The target was a VOC domain-containing protein, or one domain of it: MPVSLHHIVIDAHDLPALARFWAGVLGWRILSQREREVVIGPDETAPVGICFMPVTDRKVVKNRLHLDLTSAAEDREAEIERILALGARRADVGQSGSESWTVLADPEGNEFCVVRPKETLIG

The starting binder was an antibody Fv, numbered sequentially along each chain: VH: EVQLVQSGAEVKKPGASVKVSCKASGYTFTEFYTHWVRQAPGQGLEWIGGILPDYGLTKYRQKFQGRVTMTADTSTSTVYMELSSLRSEDTAVYYCARRLTDDDDGNTKLAFGVWGQGTLVTVSS VL: DVQVTQSPSSLSASVGDRVTITCRSSQSLPPNLLPYGPSWYLHKPGKAPQLLIYELSNRASGVPDRFSGSGSGTDFTLTISSLQPEDFATYYCMQTFLSPYTFGQGTKVEIK

The predicted pose of the binder on its target:
């Protein structure tokens, strides 16, 4: 049988703070909190969650993986402002500015996008 | 019972180094940060840093960066904090500490629930 | 860094008095997730610090009901409803929402 996607893992220097940021962005709960890992998700039965684990490495280049976030069209700009207020910042990773997505960084510099509204995985 | 037991008092001259130990018992040593907090005479509590033995991860407060080194010996469940280039201002009682855990679900609280007895380090000429 | 400032720096009180100590942070605590908030410690000379309150208002095990924590935003309070002889000590708040964790400068509670 194939493996299942269980966690997206984000390595962090400040696990509690970064977990609170992402839980706030996604409207998720902290499901488990340990010194060496924090897990967030919508609830304990959700198929996929985010796990935060400790790291010593300093981020020096753009990540090759990032999260894509979407919202309802009428909410998108308000959601971007809310996410910035939680501690995100706008990020420049070489985009021209004419793209249909907004590039942000979390408080630890991990890039992610807020894309235009989408109804399915492909549109 | 969760316990942290520290090494005895030290007297050092300016410019020397001191290494304080903290032996843990009653819990899975490698799964928790051991934190260090000091109090200089007439001063408040000051967080120095911490070490998570499972990953060998250290966090140091910026003012101690370059002078403090924390290490762990998993075979003895002991953390060491070494402070170098000692100054008279480093005279203090040094405490190791561990975060509180919830007995029911094992979740860690962001507060120091367990403390060592303290180690007086005196730096004098 | 988040800084926390306690007031008063010291106070004199009698057994049975109600005591209030405040802790103000340099930044507002974000409202996005609970529980978090400052912790409070009691410290006597020659003894290790003792945790009283964690995550704003939760009493640690064995801490008497006369101790309570409250607050929101940047302003937090430790209250001792009826001071007892064993409560003469120095009290510290500590913020733990952003590393590095920082203590207030302390409040010494002395017998009048």
């Amino acid at each position: 049988m194939p493996v299942s996607l269980h966690h997206i893992v984000i390595d962090a220097h400040d696990l509690p703070a970064l977990a609170r940021f992402w839980a706030g962005v996604l409207g998720w709960r902290i499901l488990s909190q340990r010194e060496r890992e924090v897990v967030i998700g919508p609830d304990e039965t959700a198929p996929v969650g985010i796990c935060f684990m400790p790291v010593t490495d300093r981020k020096v280049v753009k990540n090759r993986l990032h999260l894509d976030l979407t919202s309802a069209a009428e909410d998108r700009e308000a959601e971007i402002e809310r996410i910035l207020a939680l501690g995100a910042r706008r990020a420049d990773v070489g985009q021209s500015g004419s793209e249909s997505w907004t590039v942000l960084a979390d408080p630890e510099g991990n890039e992610f996008c807020v894309v235009r509204p989408k109804e399915t995985l492909i549109g | 019972e969760v316990q942290l037991v520290q090494s005895g008092a030290e007297v050092k001259k300016p410019g020397a180094s001191v290494k304080v130990s903290c032996k843990a018992s009653g819990y899975t040593f490698t799964e928790f940060y051991t934190h260090w907090v000091r109090q200089a005479p007439g001063q408040g509590l000051e967080w120095i840093g911490g070490i998570l033995p499972d990953y060998g991860l250290t966090k140091y407060r910026q003012k101690f960066q370059g002078r403090v080194t924390m290490t762990a010996d998993t075979s003895t469940s002991t953390v060491y904090m070494e402070l170098s280039s000692l100054r008279s201002e480093d005279t203090a009682v040094y405490y190791c500490a561990r975060r509180l855990t919830d007995d029911d679900d094992g979740n860690t609280k962001l507060a120091f629930g367990v403390w060592g007895q303290g180690t007086l380090v005196t730096v004098s000429s | 860094d988040v800084q926390v400032t306690q007031s008063p720096s010291s106070l004199s009180a009698s057994v049975g008095d109600r005591v209030t100590i405040t802790c103000r942070s340099s930044q507002s605590l974000p409202p996005n997730l609970l529980p978090y908030g400052p912790s409070w410690y009691l410290h006597k000379p020659g003894k290790a610090p003792q945790l009283l309150i964690y995550e704003l208002s939760n009493r640690a095990s064995g801490v008497p009901d006369r101790f309570s924590g409250s607050g929101s935003g940047t302003d937090f309070t430790l209250t001792i409803s009826s001071l007892q002889p064993e409560d003469f000590a120095t009290y510290y708040c500590m913020q733990t929402f952003l590393s590095p964790y920082t203590f207030g400068q302390g409040t010494k509670v002395e017998i009048k």

The site included a strand and loop, target Q33 to R36, which met the heavy chain, as did target P54. A helix bearing target P16 and R20 met both chains. All complexes described here were computer models, and every binding outcome was predicted from them rather than measured.

## Design 1

Heavy-chain L57->N and N107->S replaced a leucine resting on target P54 and T56 and an asparagine hydrogen-bonded to target Q33 and R34. Computed binding was essentially unchanged. Both new side chains only grazed the target, but added contacts from heavy-chain T108 may have compensated.

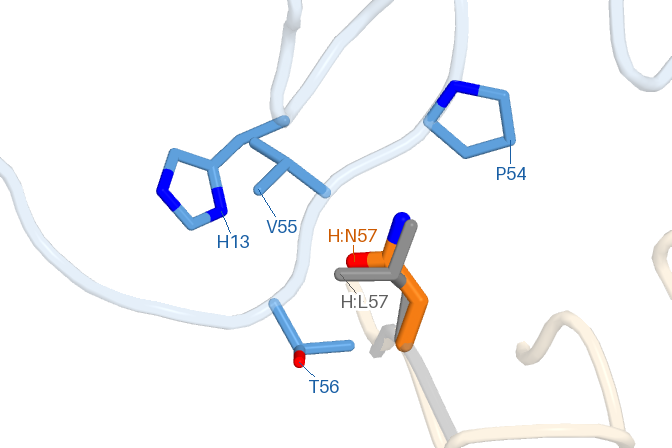
Heavy-chain L57->N near target H13, P54, V55 and T56, with the old side chain gray, the new orange and target residues blue. Each close-up shows one of several predicted models, with close polar atoms joined by dashes; the description keeps to bonds found in a majority of the models.

## Design 2

Heavy-chain F32->Y added a hydroxyl to a ring lying against target E35. Predicted binding held level, leaving the starting binder as the running best. Tyrosine kept the same contact, suggesting that the hydroxyl contributed little.

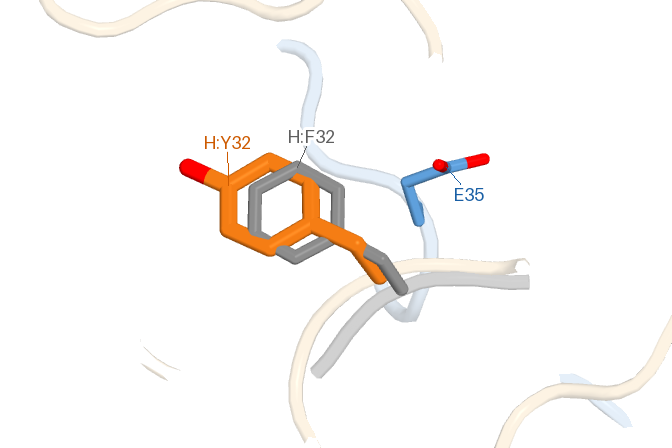
Heavy-chain F32->Y beside target E35.

## Design 3

Heavy-chain Y33->K was combined with heavy-chain L110->P. The tyrosine had held target E35 through packing and a backbone hydrogen bond, while the leucine touched target P16. Computed binding went down sharply. No reliable pose emerged, so contacts could not explain the drop.

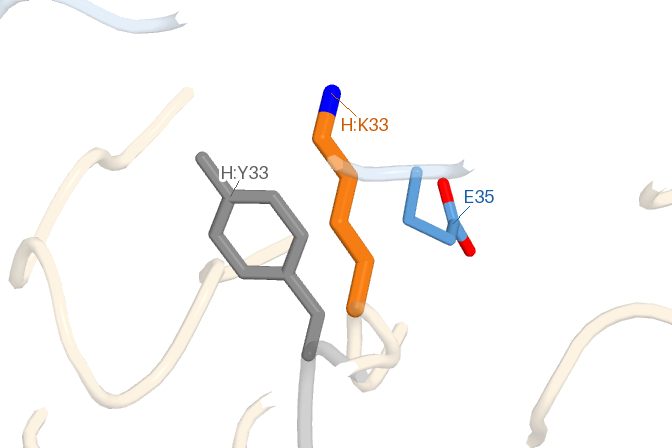
Heavy-chain Y33->K with target E35.

## Design 4

Heavy-chain T108->V altered a residue that lay against target E35 and hydrogen-bonded to target Q33 through its backbone. This design was predicted to bind more tightly and became the running best. Valine preserved those contacts and also met target R34, probably because a methyl suited packing along this strand better than a hydroxyl.

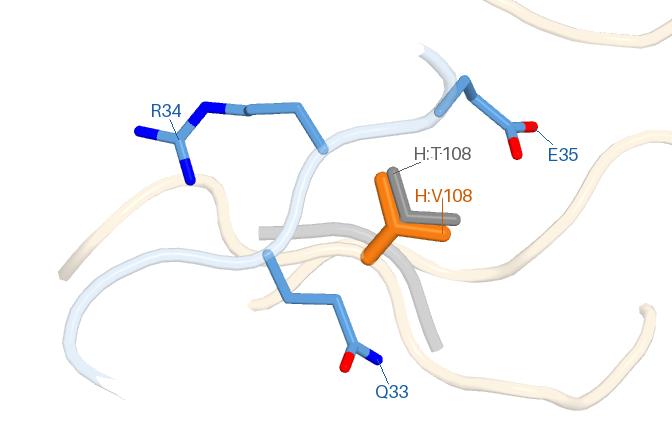
Heavy-chain T108->V alongside target Q33, R34 and E35.

## Design 5

Heavy-chain N107->I removed an amide that touched target S32 and Q33 and hydrogen-bonded to R34 and the Q33 backbone. Computed binding went down. Isoleucine retained only packing against target Q33, so the lost hydrogen bonds or its branched bulk may have been responsible. The smaller serine had been tolerated in design 1.

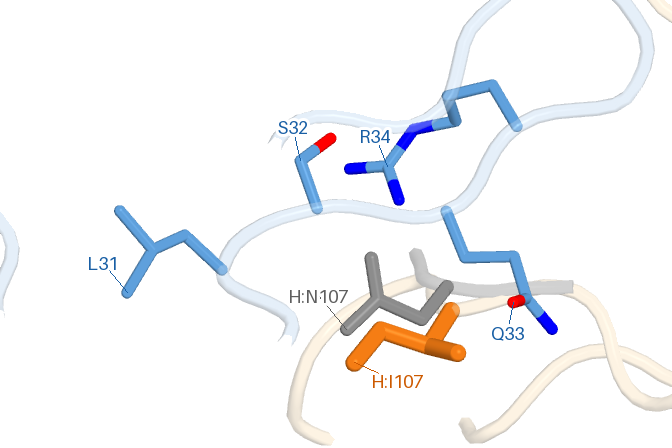
Heavy-chain N107->I beside target L31 to R34.

## Design 6

Heavy-chain L52->D placed a charge where leucine had only brushed target E35 and R36. The prediction hardly moved, and the running best stood. Aspartate formed a salt bridge with target R36, perhaps offset by the loss of neighboring contacts with target P54.

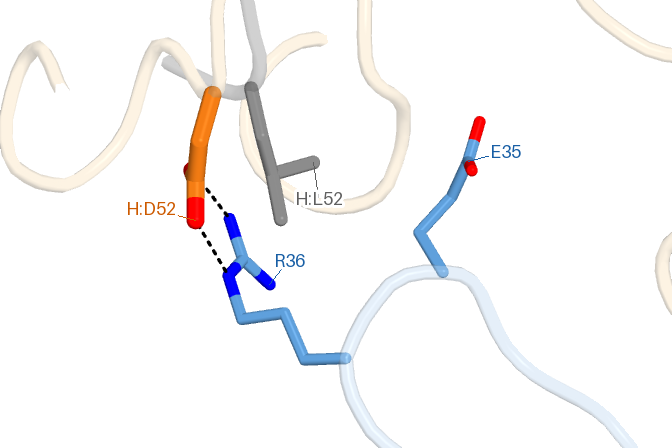
Heavy-chain L52->D near target E35 and R36.

## Design 7

Heavy-chain Y33->K, now alone, replaced the ring lying on target E35. Weaker binding was predicted. Lysine kept both the packing and the backbone hydrogen bond, but contacts elsewhere with target H13, D14 and P54 disappeared as the light chain gained others. The ring may therefore have helped to seat the binder.

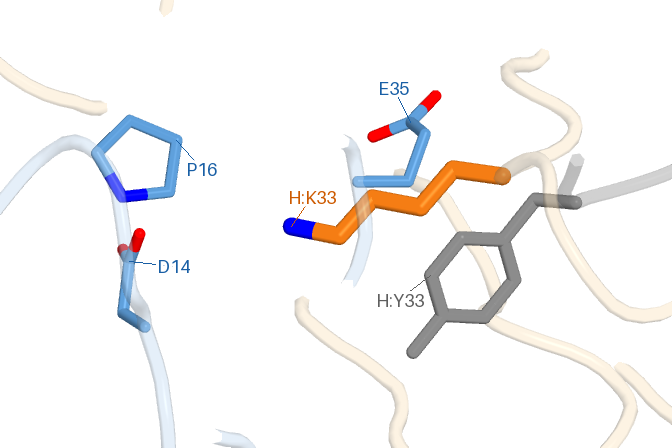
Heavy-chain Y33->K among target D14, P16 and E35.

## Design 8

Heavy-chain Y55->L was paired with light-chain L98->G. The tyrosine had leaned on target R36 and P54, whereas the leucine scarcely reached target D14 and A17. Computed binding went up, and both substitutions entered the running best. Heavy-chain L55 still met target P54, and light-chain G98 skimmed target R20. Heavy-chain K59 gained a salt bridge to target D14, and heavy-chain V108 and L110 settled against target Q33. Smaller side chains possibly allowed a closer fit, though neither substitution was tested alone.

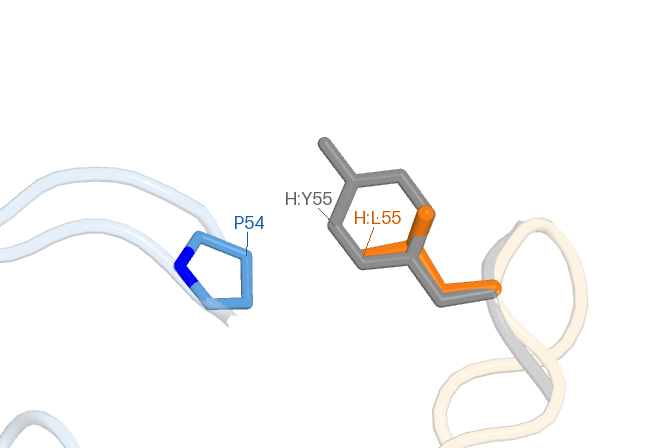
Heavy-chain Y55->L beside target P54.

## Design 9

Heavy-chain D54->E lengthened an acid paired with target R36, and heavy-chain V108->T restored threonine against target Q33 to E35. The pair was predicted to bind more weakly. The salt bridge survived, but threonine lost the packing against target Q33. Given design 4, removing valine was the likelier cause.

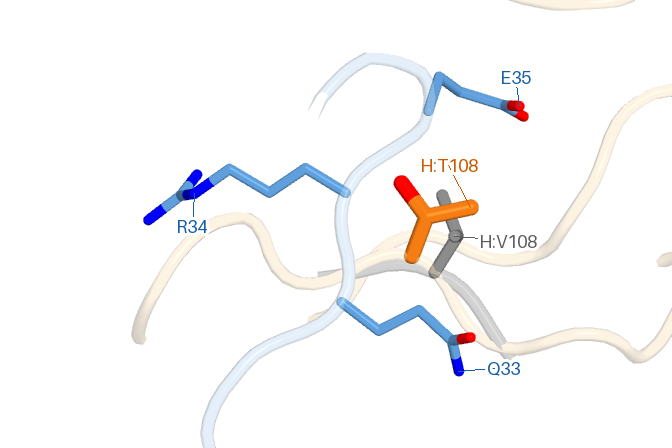
Heavy-chain V108->T alongside target Q33, R34 and E35.

## Design 10

Heavy-chain L52->V shortened a side chain touching target R36. Light-chain Y36->W enlarged one that contacted target P16, R20 and I30 and hydrogen-bonded to the backbone of the first two. Computed binding fell steeply. Valine still reached target R36, but tryptophan kept only packing against R20, suggesting that the larger ring fitted poorly beside the helix.

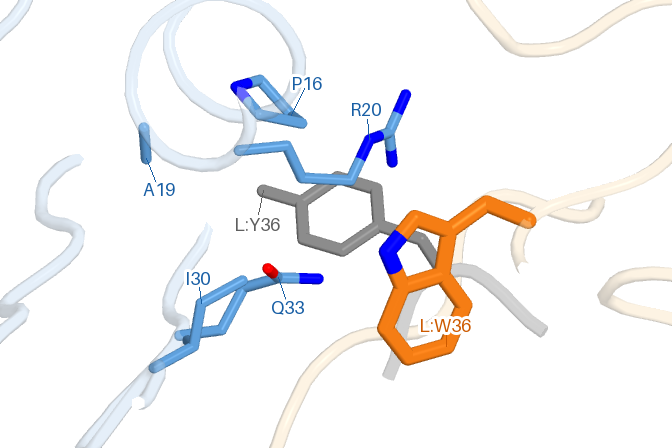
Light-chain Y36->W near target P16, R20 and I30.

## Design 11

Heavy-chain N107->T and light-chain L33->I changed residues resting on target Q33 and I30, respectively. Together they lowered computed binding. Threonine made only glancing contact, and isoleucine met target A23 instead. Branching near the backbone may have been awkward at either position, echoing design 5.

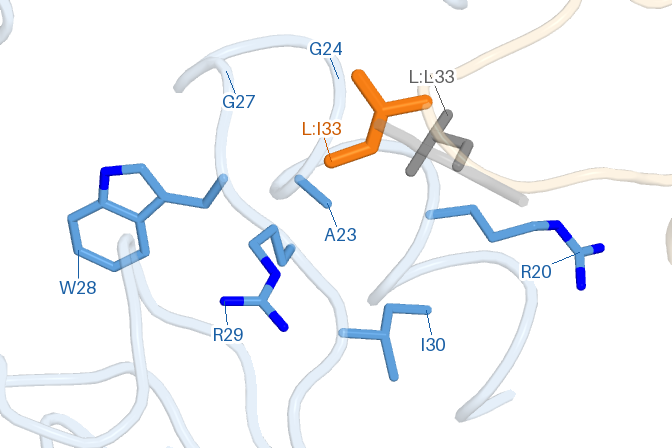
Light-chain L33->I near target R20, A23 and I30.

## Design 12

Heavy-chain D54->Y replaced the acid paired with target R36, while light-chain Y36->V replaced the ring spanning target P16, R20 and I30. This design was expected to bind more weakly. The new tyrosine packed and hydrogen-bonded with target R36, and valine reached only R20. Losing the salt bridge, the hydrogen bonds to the helix, or both could account for the decline.

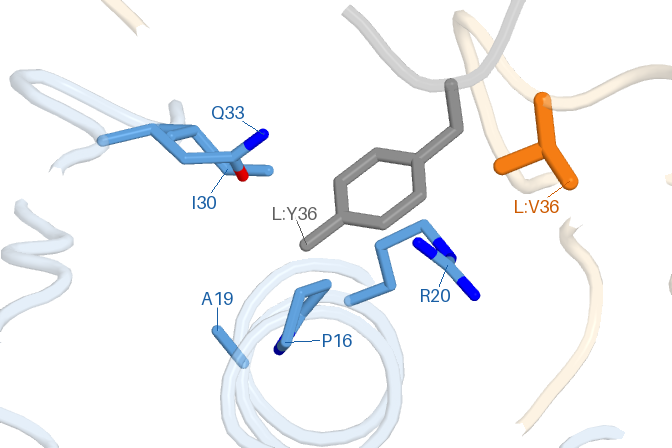
Light-chain Y36->V near target P16, R20 and I30.

## Design 13

Heavy-chain L57->R replaced a leucine now in loose contact with target H13 and P54 to T56. A large fall in computed binding followed, with no dependable pose to interpret. Since asparagine had been tolerated in design 1, length or positive charge seemed a likelier problem than polarity.

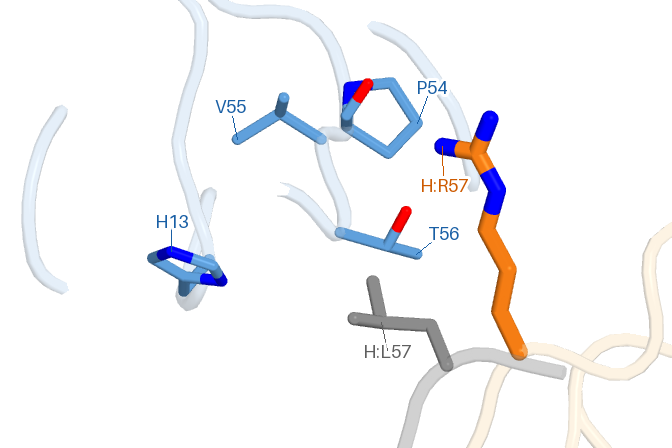
Heavy-chain L57->R with target H13, P54, V55 and T56.

## Design 14

Heavy-chain F32->Y, D54->E and R99->F were made together. The phenylalanine had rested on target E35, while the aspartate and arginine formed salt bridges with target R36 and E35, respectively. Computed binding went up, giving a new running best. Heavy-chain Y32 and E54 kept their predecessors' contacts, F99 hardly reached target E35, and heavy-chain L52, L55 and L57 gained packing against target E35, R36 and P54. This repacking may have outweighed the lost salt bridge, although no single substitution could be credited.

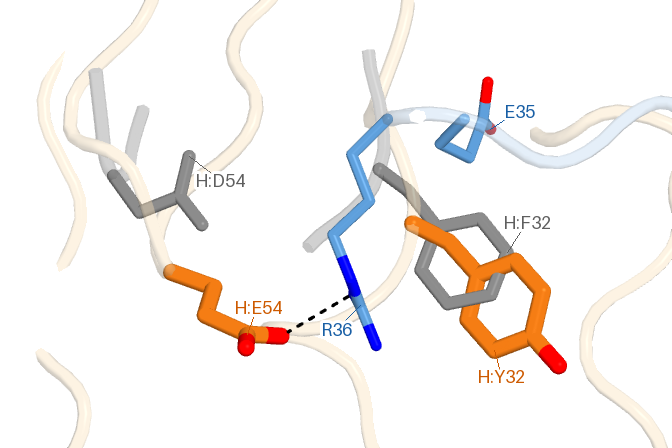
Heavy-chain D54->E and F32->Y beside target E35 and R36.

## The resulting interface

Design 14 was the best overall: VH: EVQLVQSGAEVKKPGASVKVSCKASGYTFTEYYTHWVRQAPGQGLEWIGGILPELGLTKYRQKFQGRVTMTADTSTSTVYMELSSLRSEDTAVYYCARFLTDDDDGNVKLAFGVWGQGTLVTVSS VL: DVQVTQSPSSLSASVGDRVTITCRSSQSLPPNLLPYGPSWYLHKPGKAPQLLIYELSNRASGVPDRFSGSGSGTDFTLTISSLQPEDFATYYCMQTFGSPYTFGQGTKVEIK

It carried heavy-chain F32->Y, D54->E, Y55->L, R99->F and T108->V with light-chain L98->G, and was predicted to bind far more tightly than the starting binder.

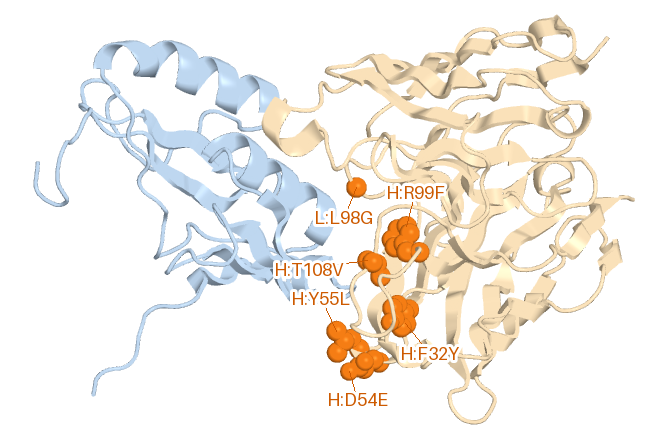
The final complex, with the target pale blue, the binder pale orange and side chains differing from the start as orange spheres.

Along target Q33 to R36, the predictions favored a heavy chain with valine at 108, a small unbranched polar residue at 107, aromatic rings at 32 and 33 against E35, and an acid at 54 facing R36. Leucines suited heavy-chain 52, 55 and 57, and the salt bridge from heavy-chain 99 appeared dispensable. At the target helix, they favored light-chain Y36 and L33 against R20.

They disfavored lysine at heavy-chain 33, isoleucine at heavy-chain 107 and especially arginine at heavy-chain 57. On the less direct evidence of paired substitutions, they also argued against proline at heavy-chain 110 and against either tryptophan or valine at light-chain 36.